# Mutations in a minibinder for a Fusobacterium glucosaminidase domain-containing protein

The target was a glucosaminidase domain-containing protein from Fusobacterium.

Target sequence: MKIKKYLFLGLFIMAILFKYSDKKVDDNILKKVEYKKIEVNDVAELYEERDNEGLYVYSNSDLDLRELSSEERKDAFVQLLLPAITVVHEEIRNDKEIIKKLKEKAELTEEEKEYSENIFSRYKVKYGNWQELESKMIIYPASLILTQGALESAWGTSRFFREGNNIFGMWSSNPNEPRMAAKGEGIMDLYLI

Starting binder sequence: MTRKERAKRIKKIADKLEKLIPELAEALSEEDRDPSDEQRKYAKKIKKKLRKVIAEAWEMEAQ

Computed backbone of the complex, before any changes:
């Protein structure tokens, strides 16, 4: 089965951002990162100047990176994913600020408890272990994240990536997962530095 | 720095890493099969190059 490349990237982007779609926000304490969704229909649109547009992610319906030269494909892969990575980085920064405030409060509101329970669960930390949680909220360089994506997907062209079979499982920290045989047995060593 | 300039720098680092990681994986596989001093030194050389590029990634993107 062939999966359109916009579907592959859309699934990745949507999985990163999907968990925030139903989140309730307290404007004073539980502030949410705002971003807009930009629909793109061809590769040229990835290169439009957007320096003053704030945070955004791309969505697309028929973008096919396989038809590009090797260098054009690498450039397009970065242009397509980097905005989403930037949003995720800002969301982690925002969550770190909130957690820093919450750990110092004597009592949390019901909404704050629900939020913090979600964050502890997301990072697989026992609730109340604030120091362990904060140590795991790491903002990895975008180049490392993109390298893992490139290795797992051959810059967006691999069979696994195109077919969607293991798209979001590929971001697991399990080095023995046979998610991309030609990829990233060394990628876990990057995180040991 | 513009978003486009930042993306170009990030792409360069990612391209270096994408080439070095498979080279390291291959070197580690050969070291497991034939753990000679030459193979061990070769794998260490690639690890050193890789760590240098990772350090560049952290420095460049620390703002």
């Amino acid at each position: 089965m062939k999966i359109k490349k916009y579907l592959f990237l859309g699934l990745f982007i949507m999985a990163i951002l999907f968990k925030y779609s139903d989140k309730k926000v307290d404007d004073n304490i539980l502030k949410k990162v705002e971003y807009k969704k930009i629909e793109v229909n061809d590769v040229a649109e990835l290169y439009e100047e957007r320096d003053n547009e704030g945070l955004y992610v791309y969505s697309n319906s028929d973008l096919d990176l396989r038809e590009l030269s090797s260098e054009e494909r690498k450039d397009a892969f970065v242009q397509l994913l980097l905005p989403a990575i930037t949003v995720v980085h800002e969301e982690i920064r925002n969550d770190k600020e909130i957690i820093k405030k919450l750990k110092e409060k004597a009592e949390l509101t019901e909404e704050e408890k629900e939020y913090s329970e979600n964050i502890f669960s997301r990072y697989k930390v026992k609730y109340g272990n604030w120091q362990e949680l904060e140590s795991k909220m790491i903002i990895y360089p975008a180049s490392l994240i993109l390298t893992q994506g490139a290795l797992e997907s051959a810059w967006g062209t691999s069979r696994f990536f195109r077919e969607g079979n293991n798209i979001f499982g590929m971001w697991s920290s399990n080095p023995n997962e046979p998610r991309m045989a030609a990829k990233g047995e060394g990628i876990m060593d990057l995180y040991l530095i | 720095m513009t978003r486009k300039e930042r993306a170009k720098r990030i792409k360069k680092i990612a391209d270096k890493l994408e080439k070095l990681i498979p080279e390291l994986a291959e070197a580690l596989s050969e070291e497991d099969r034939d753990p000679s001093d030459e193979q061990r030194k070769y794998a260490k050389k690639i690890k050193k190059k890789l760590r240098k590029v990772i350090a560049e990634a952290w420095e460049m993107e620390a703002q």

All structures and outcomes here are computed predictions, with no experimental test behind them.

## The middle of the first helix and the second helix

The first variant, L17K, was predicted to bind far worse than the starting design, the initial baseline. Leu17, in the binder's first helix, had packed against the target's Thr147, whereas the lysine variant had no reliable placement on the target. Burying a charge is costly, which may explain the loss.

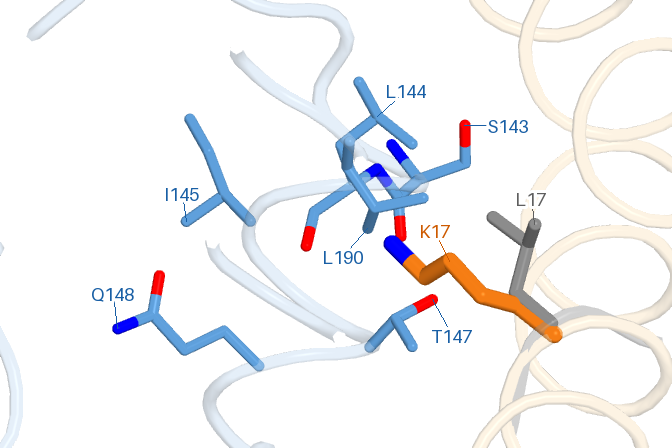
L17K, overlaid on the earlier design's pose near the target's Leu144, Thr147 and Leu190, with the old side chain gray, the new one orange and target residues blue. In every panel, a dashed line is a polar contact in that particular model; the text counts only contacts that most of the models share.

A25Y was favored by the calculation and became the baseline. Further along the same helix, the binder's Ala25 had only grazed the target's Glu185, and Tyr25 grazed the target's Ile187 instead. Such light contact does little to explain the gain.

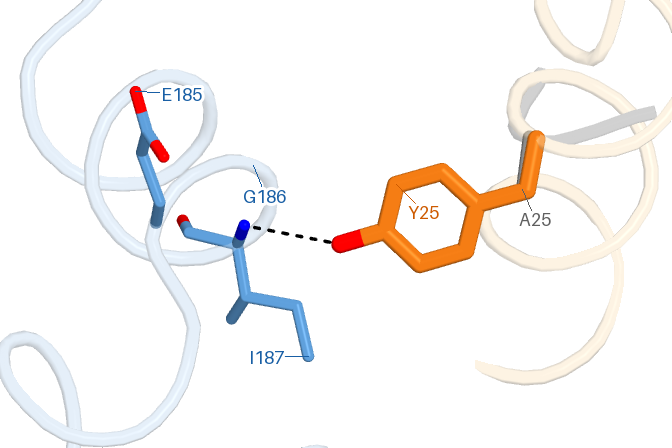
A25Y beside the target's Glu185, Gly186 and Ile187.

Y25K, R51Q and A57R together were expected to make a much weaker binder. Besides removing the new tyrosine, they altered the binder's second helix, where Arg51 had rested on the target's Ile193 and Ala57 on its Pro141 and Leu144. No convincing complex emerged. Arginine may fit poorly in alanine's nonpolar niche, but its effect was not isolated.

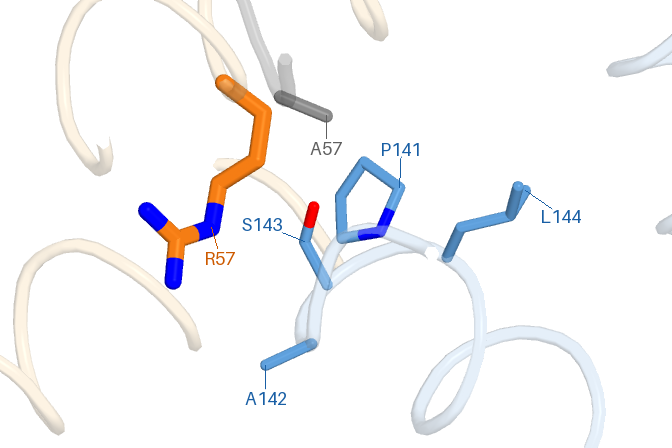
A57R near the target's Pro141, Ala142, Ser143 and Leu144.

L17Y was strongly disfavored by the calculation. The binder's Leu17 had lain against the target's Thr147, and with tyrosine the binding arrangement became uncertain. Since both a charged chain and a bulky ring fared badly here, the site probably needs leucine's shape as well as its hydrophobicity.

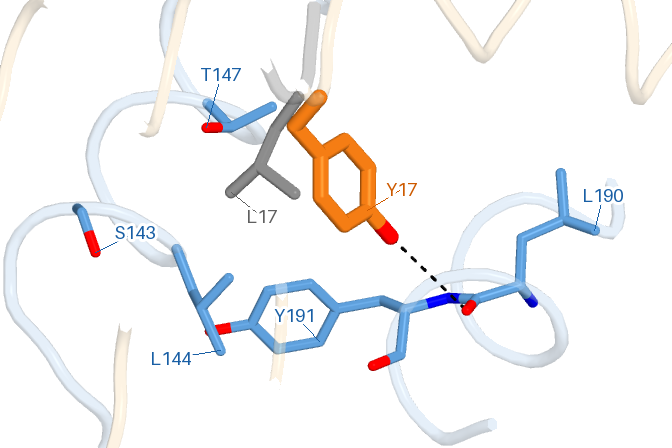
L17Y near the target's Leu144, Thr147, Leu190 and Tyr191.

## The amino-terminal end and the face toward the target's Leu151

The variant combining R3W and K19E was predicted to bind much worse. The binder's Arg3 had formed a salt bridge with the target's Asp51 and hydrogen bonds to its Tyr56 and the backbone of its Gly54. Trp3 kept a backbone hydrogen bond to Asp51 but otherwise lay against the target's Leu82 and Pro83. The binder's Lys19 had sat near the like-charged Lys74 of the target, yet Glu19 found no lasting partner. Removing that apparent repulsion did not rescue the pair.

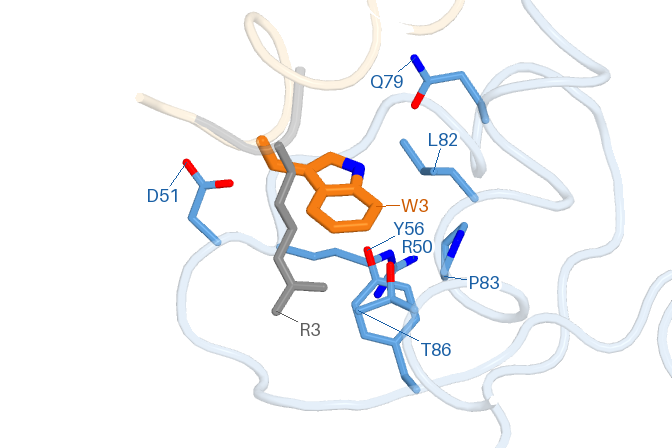
R3W among the target's Asp51, Tyr56, Leu82 and Pro83.

With E18K, K19M and Y25F, the design was expected to be a far weaker binder. In the baseline, the binder's Glu18 had packed against the target's Leu151 and Trp155, Lys19 had been near the target's Lys74, and Tyr25 had brushed the target's Ile187. The variant could not be placed with confidence, leaving it unclear whether the charge reversal, the methionine or the missing hydroxyl mattered most.

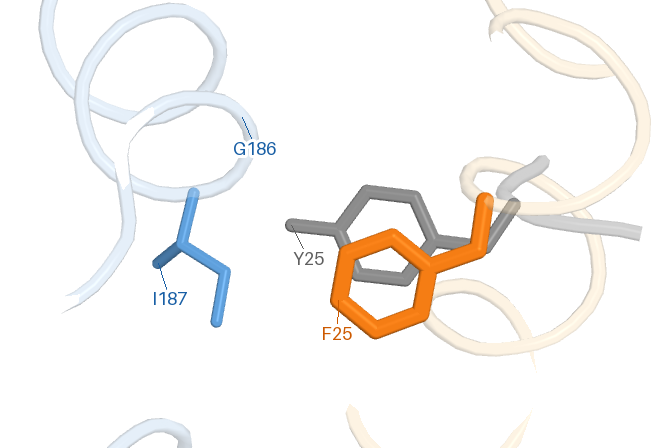
Y25F, overlaid on the earlier design's pose beside the target's Gly186 and Ile187.

Pairing E18I with A57Y was heavily disfavored, and no dependable complex was modelled. Isoleucine put a branched side chain where the binder's Glu18 had met the target's Leu151 and Trp155, while tyrosine added a ring where Ala57 had met the target's Pro141 and Leu144. Both larger replacements for Ala57 thus appeared in poor variants, suggesting limited room, though neither was tried alone.

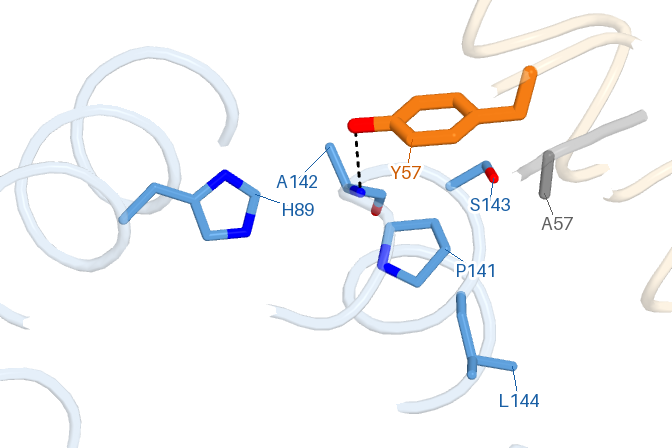
A57Y near the target's His89, Pro141 and Leu144.

I10L with E18A was predicted to bind far better, and both mutations entered the baseline. The binder's Leu10 touched the same target residues as Ile10 had: Leu82, Ala142 and Ser143. Ala18 kept the contact with the target's Leu151 but lost Trp155. Nearby, the binder's Ala14 and Asp15 gained packing against the target's Leu146 and Lys74, respectively, while Arg3 lost several contacts.

Leucine and alanine both favor helices, and alanine removed a charge from a nonpolar surface. The helix may therefore have seated more closely, although the credit cannot be divided between the mutations.

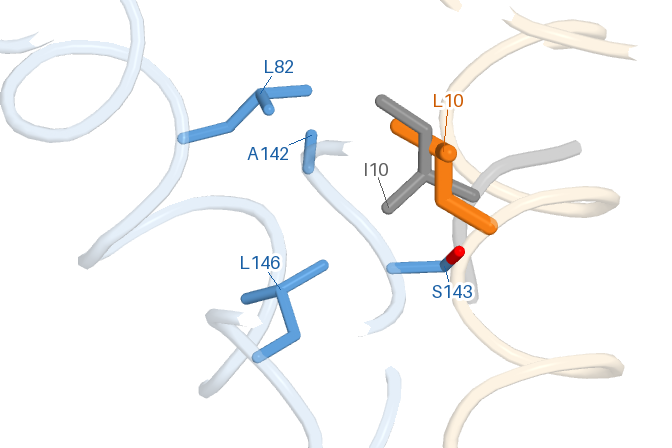
I10L against the target's Leu82, Ala142, Ser143 and Leu146.

## The edges of the interface

K4R with Q39N left predicted binding about the same, so neither was kept. The binder's Lys4 had no consistent target contact in this baseline, and Arg4 only skimmed the target's Tyr47. Position 39, in the second helix, lacked a steady partner with either amide. Conservative changes at such loosely engaged sites probably had little to alter.

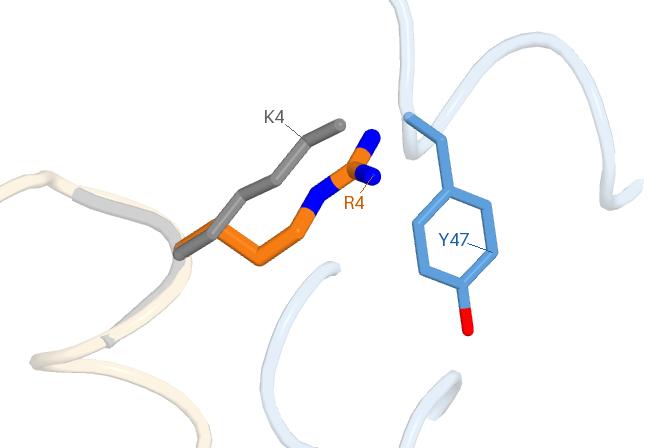
K4R beside the target's Tyr47.

The calculation neither favored nor disfavored L28E, and the baseline stood. The binder's Leu28 had made no lasting target contact. Glu28 lightly touched the target's Met1, Lys2 and Ile3, and the binder's Tyr25 also settled against that Ile3. These additions at the target's amino terminus brought no evident benefit.

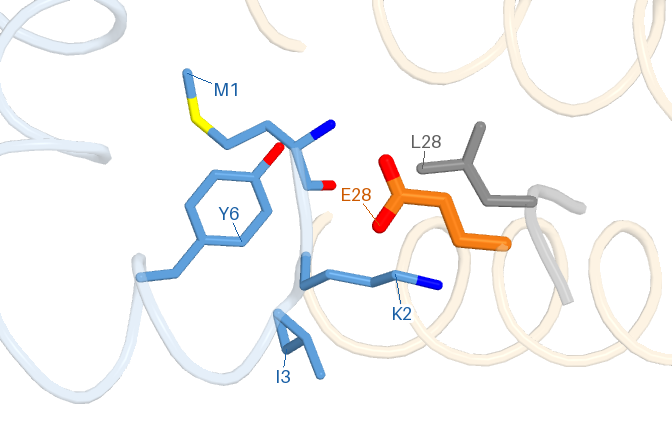
L28E near the target's Met1, Lys2, Ile3 and Tyr6.

## The contact face of the first helix

K11M and A14Q together were expected to yield a much weaker binder. The binder's Lys11 had formed salt bridges with the target's Glu71 and Asp75 and packed along its Lys74, Asp75 and Val78, while Ala14 had touched the target's Leu146. The variant had no trustworthy bound arrangement. Methionine cannot form salt bridges and glutamine may have crowded a close contact, but these effects were not separated.

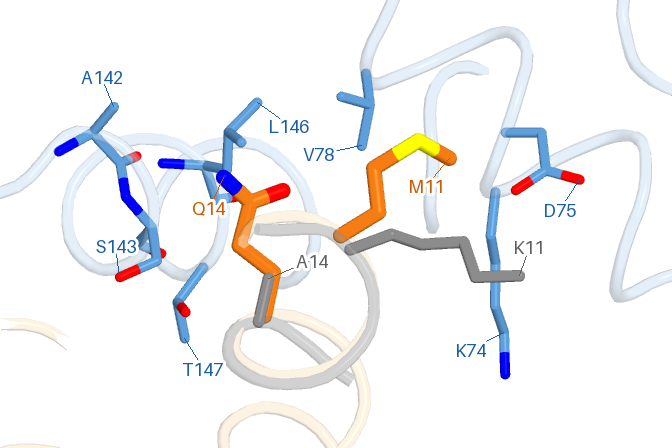
K11M and A14Q, overlaid on the earlier design's pose near the target's Asp75, Val78, Leu146 and Thr147.

The combination of L10Q, K11N and A18F was predicted to bind far worse. The binder's Gln10 still touched the target's Leu82 and hydrogen-bonded to the backbone of its Ser143, but lost leucine's packing on Ala142 and Ser143. Asn11 retained only the target's Val78, without the salt bridges. Phe18 spread across the target's Ala150, Leu151 and Trp155, while the binder's Ala14 lost its contact with the target's Leu146. The ring may have propped the helix away, or the amides may have suited this surface poorly.

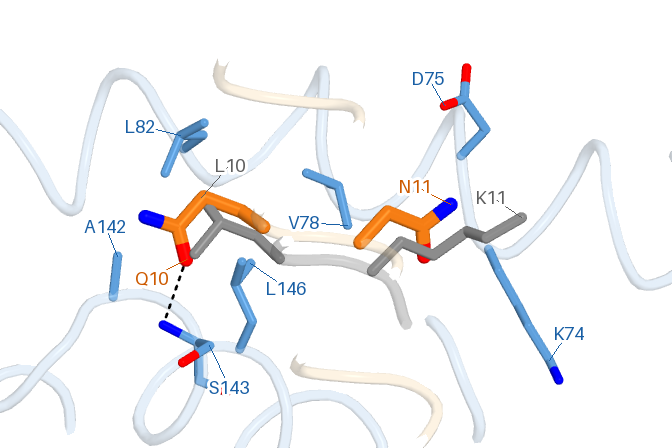
K11N and L10Q near the target's Asp75, Val78, Leu82 and Ser143.

A7L with I21W was sharply disfavored by the calculation. The binder's Ala7 had grazed the target's Val78, Gln79 and Leu82, and Leu7 packed more firmly on Leu82. The binder's Ile21 had rested on the target's Leu151 and Ile187; Trp21 kept Leu151 but traded Ile187 for Asp189 and Leu190. Either larger side chain could have disturbed the fit despite making new contacts.

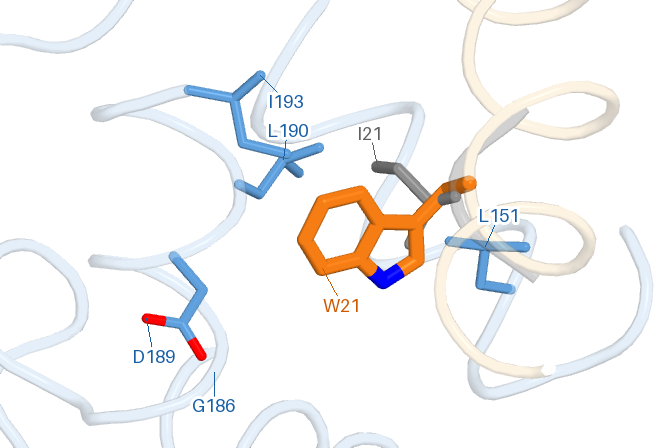
I21W near the target's Leu151, Asp189 and Leu190, with the old binder overlaid on the new pose.

On its own, I21T was expected to give a far weaker binder. The binder's Thr21 preserved the contacts with the target's Leu151 and Ile187 and added a hydrogen bond to its Tyr191, while the binder's Leu24 gained contact with the target's Leu190. The contacts alone do not explain the drop. Threonine is smaller and more polar than isoleucine, so it may have filled this hydrophobic site less well.

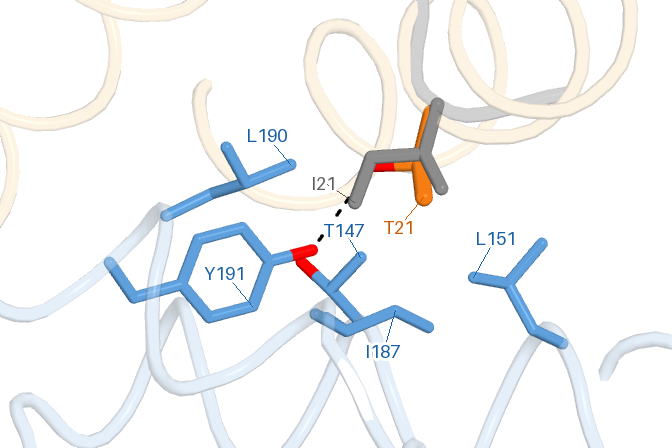
I21T among the target's Leu151, Ile187, Leu190 and Tyr191.

R3S, Y25F and E61M together were predicted to bind much worse, with no well-defined complex. The binder's Arg3 had formed a salt bridge with the target's Asp51, Tyr25 had skimmed the target's Glu185, Gly186 and Ile187, and Glu61 in the second helix had packed against the target's Pro141. Y25F had now appeared in two poor variants, but always with other mutations, so the hydroxyl's importance remained unresolved.

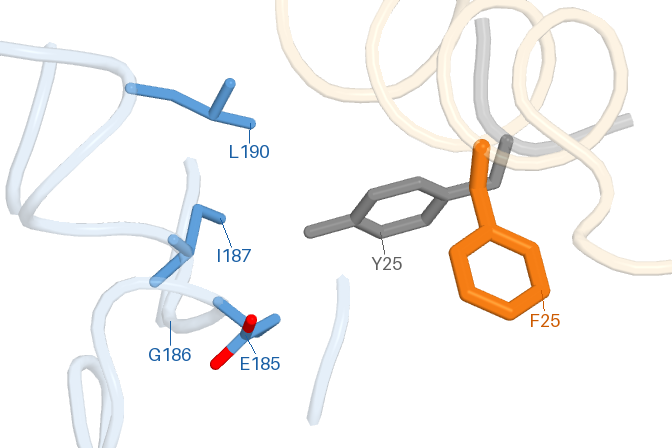
Y25F, overlaid on the earlier design's pose near the target's Glu185, Gly186, Ile187 and Leu190.

The variant carrying R3Y, K11L and A14T was expected to be a stronger binder and became the baseline. The binder's Tyr3 exchanged arginine's salt bridge with the target's Asp51 for packing on its Leu82. Leu11 gave up lysine's salt bridges but kept the packing on the target's Lys74, Asp75 and Val78 and added Trp155. Thr14 touched the target's Thr147 and Trp155 as well as Leu146. The binder's Ala18 also reached Trp155, and its Asp15 no longer sat near the target's like-charged Glu71.

Packing around the tryptophan plausibly outweighed the lost salt bridges, though no mutation was isolated. Trp3 had also reached Leu82, and Met11 was also nonpolar, yet both belonged to poor variants, so exact shape or the accompanying mutations probably mattered.

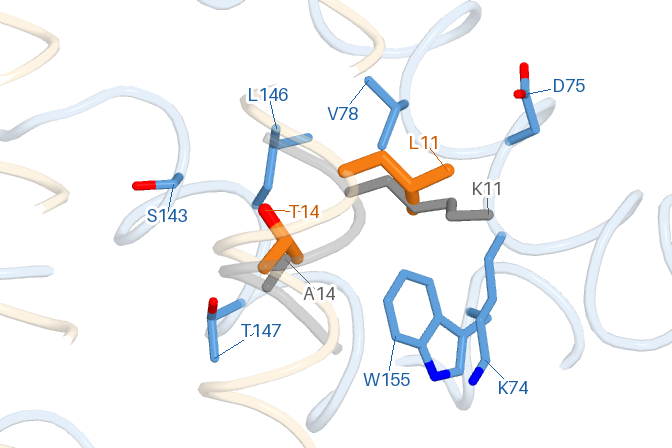
K11L and A14T near the target's Val78, Leu146, Thr147 and Trp155.

## What the target wants from a binder

The best design carried R3Y, I10L, K11L, A14T, E18A and A25Y. It was predicted to bind far better than the starting design, with a confidently modelled interface.

Final binder sequence: MTYKERAKRLLKITDKLAKLIPELYEALSEEDRDPSDEQRKYAKKIKKKLRKVIAEAWEMEAQ

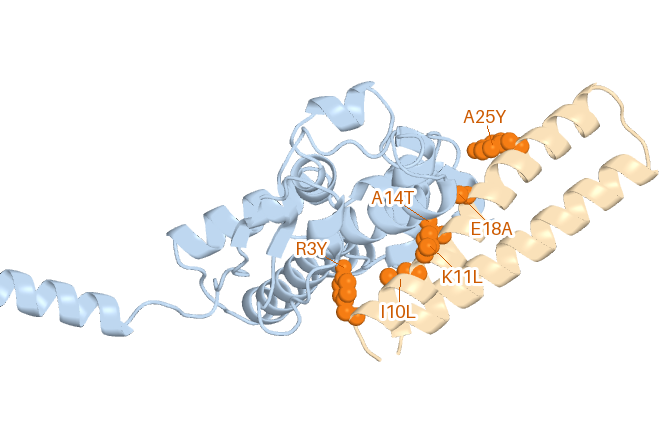
The whole final complex, with the target pale blue, the binder pale orange and side chains differing from the start as orange spheres.

The predictions favor a first helix with a closely fitted, mostly nonpolar face. The clearest evidence supports the binder's Leu17 against the target's Thr147 and Ile21 against its Leu151 and Ile187. Tyrosine was also favored over alanine at binder position 25, for unclear reasons.

Combined mutations support leucine at binder position 10 against the target's Leu82 and Ala142, tyrosine at position 3 on that Leu82, and Leu11, Thr14 and Ala18 around the target's Trp155. On the second helix, the binder's Ala57, Trp58 and Glu61 covered the target's Pro141 region, while Leu50 and Ile54 met its Leu190 and Tyr191, though none was tested alone. Salt bridges joined the binder's Lys4 and Asp15 to the target's Glu49 and Lys74, respectively.

The predictions argue against lysine or tyrosine at binder position 17 and threonine at 21. More tentatively, they discourage long or bulky replacements at 14, 18, 21 and 57, and polar amides at 10 and 11. Overall, they favor side chains sized to the target's nonpolar surface over added bulk or extra hydrogen bonds.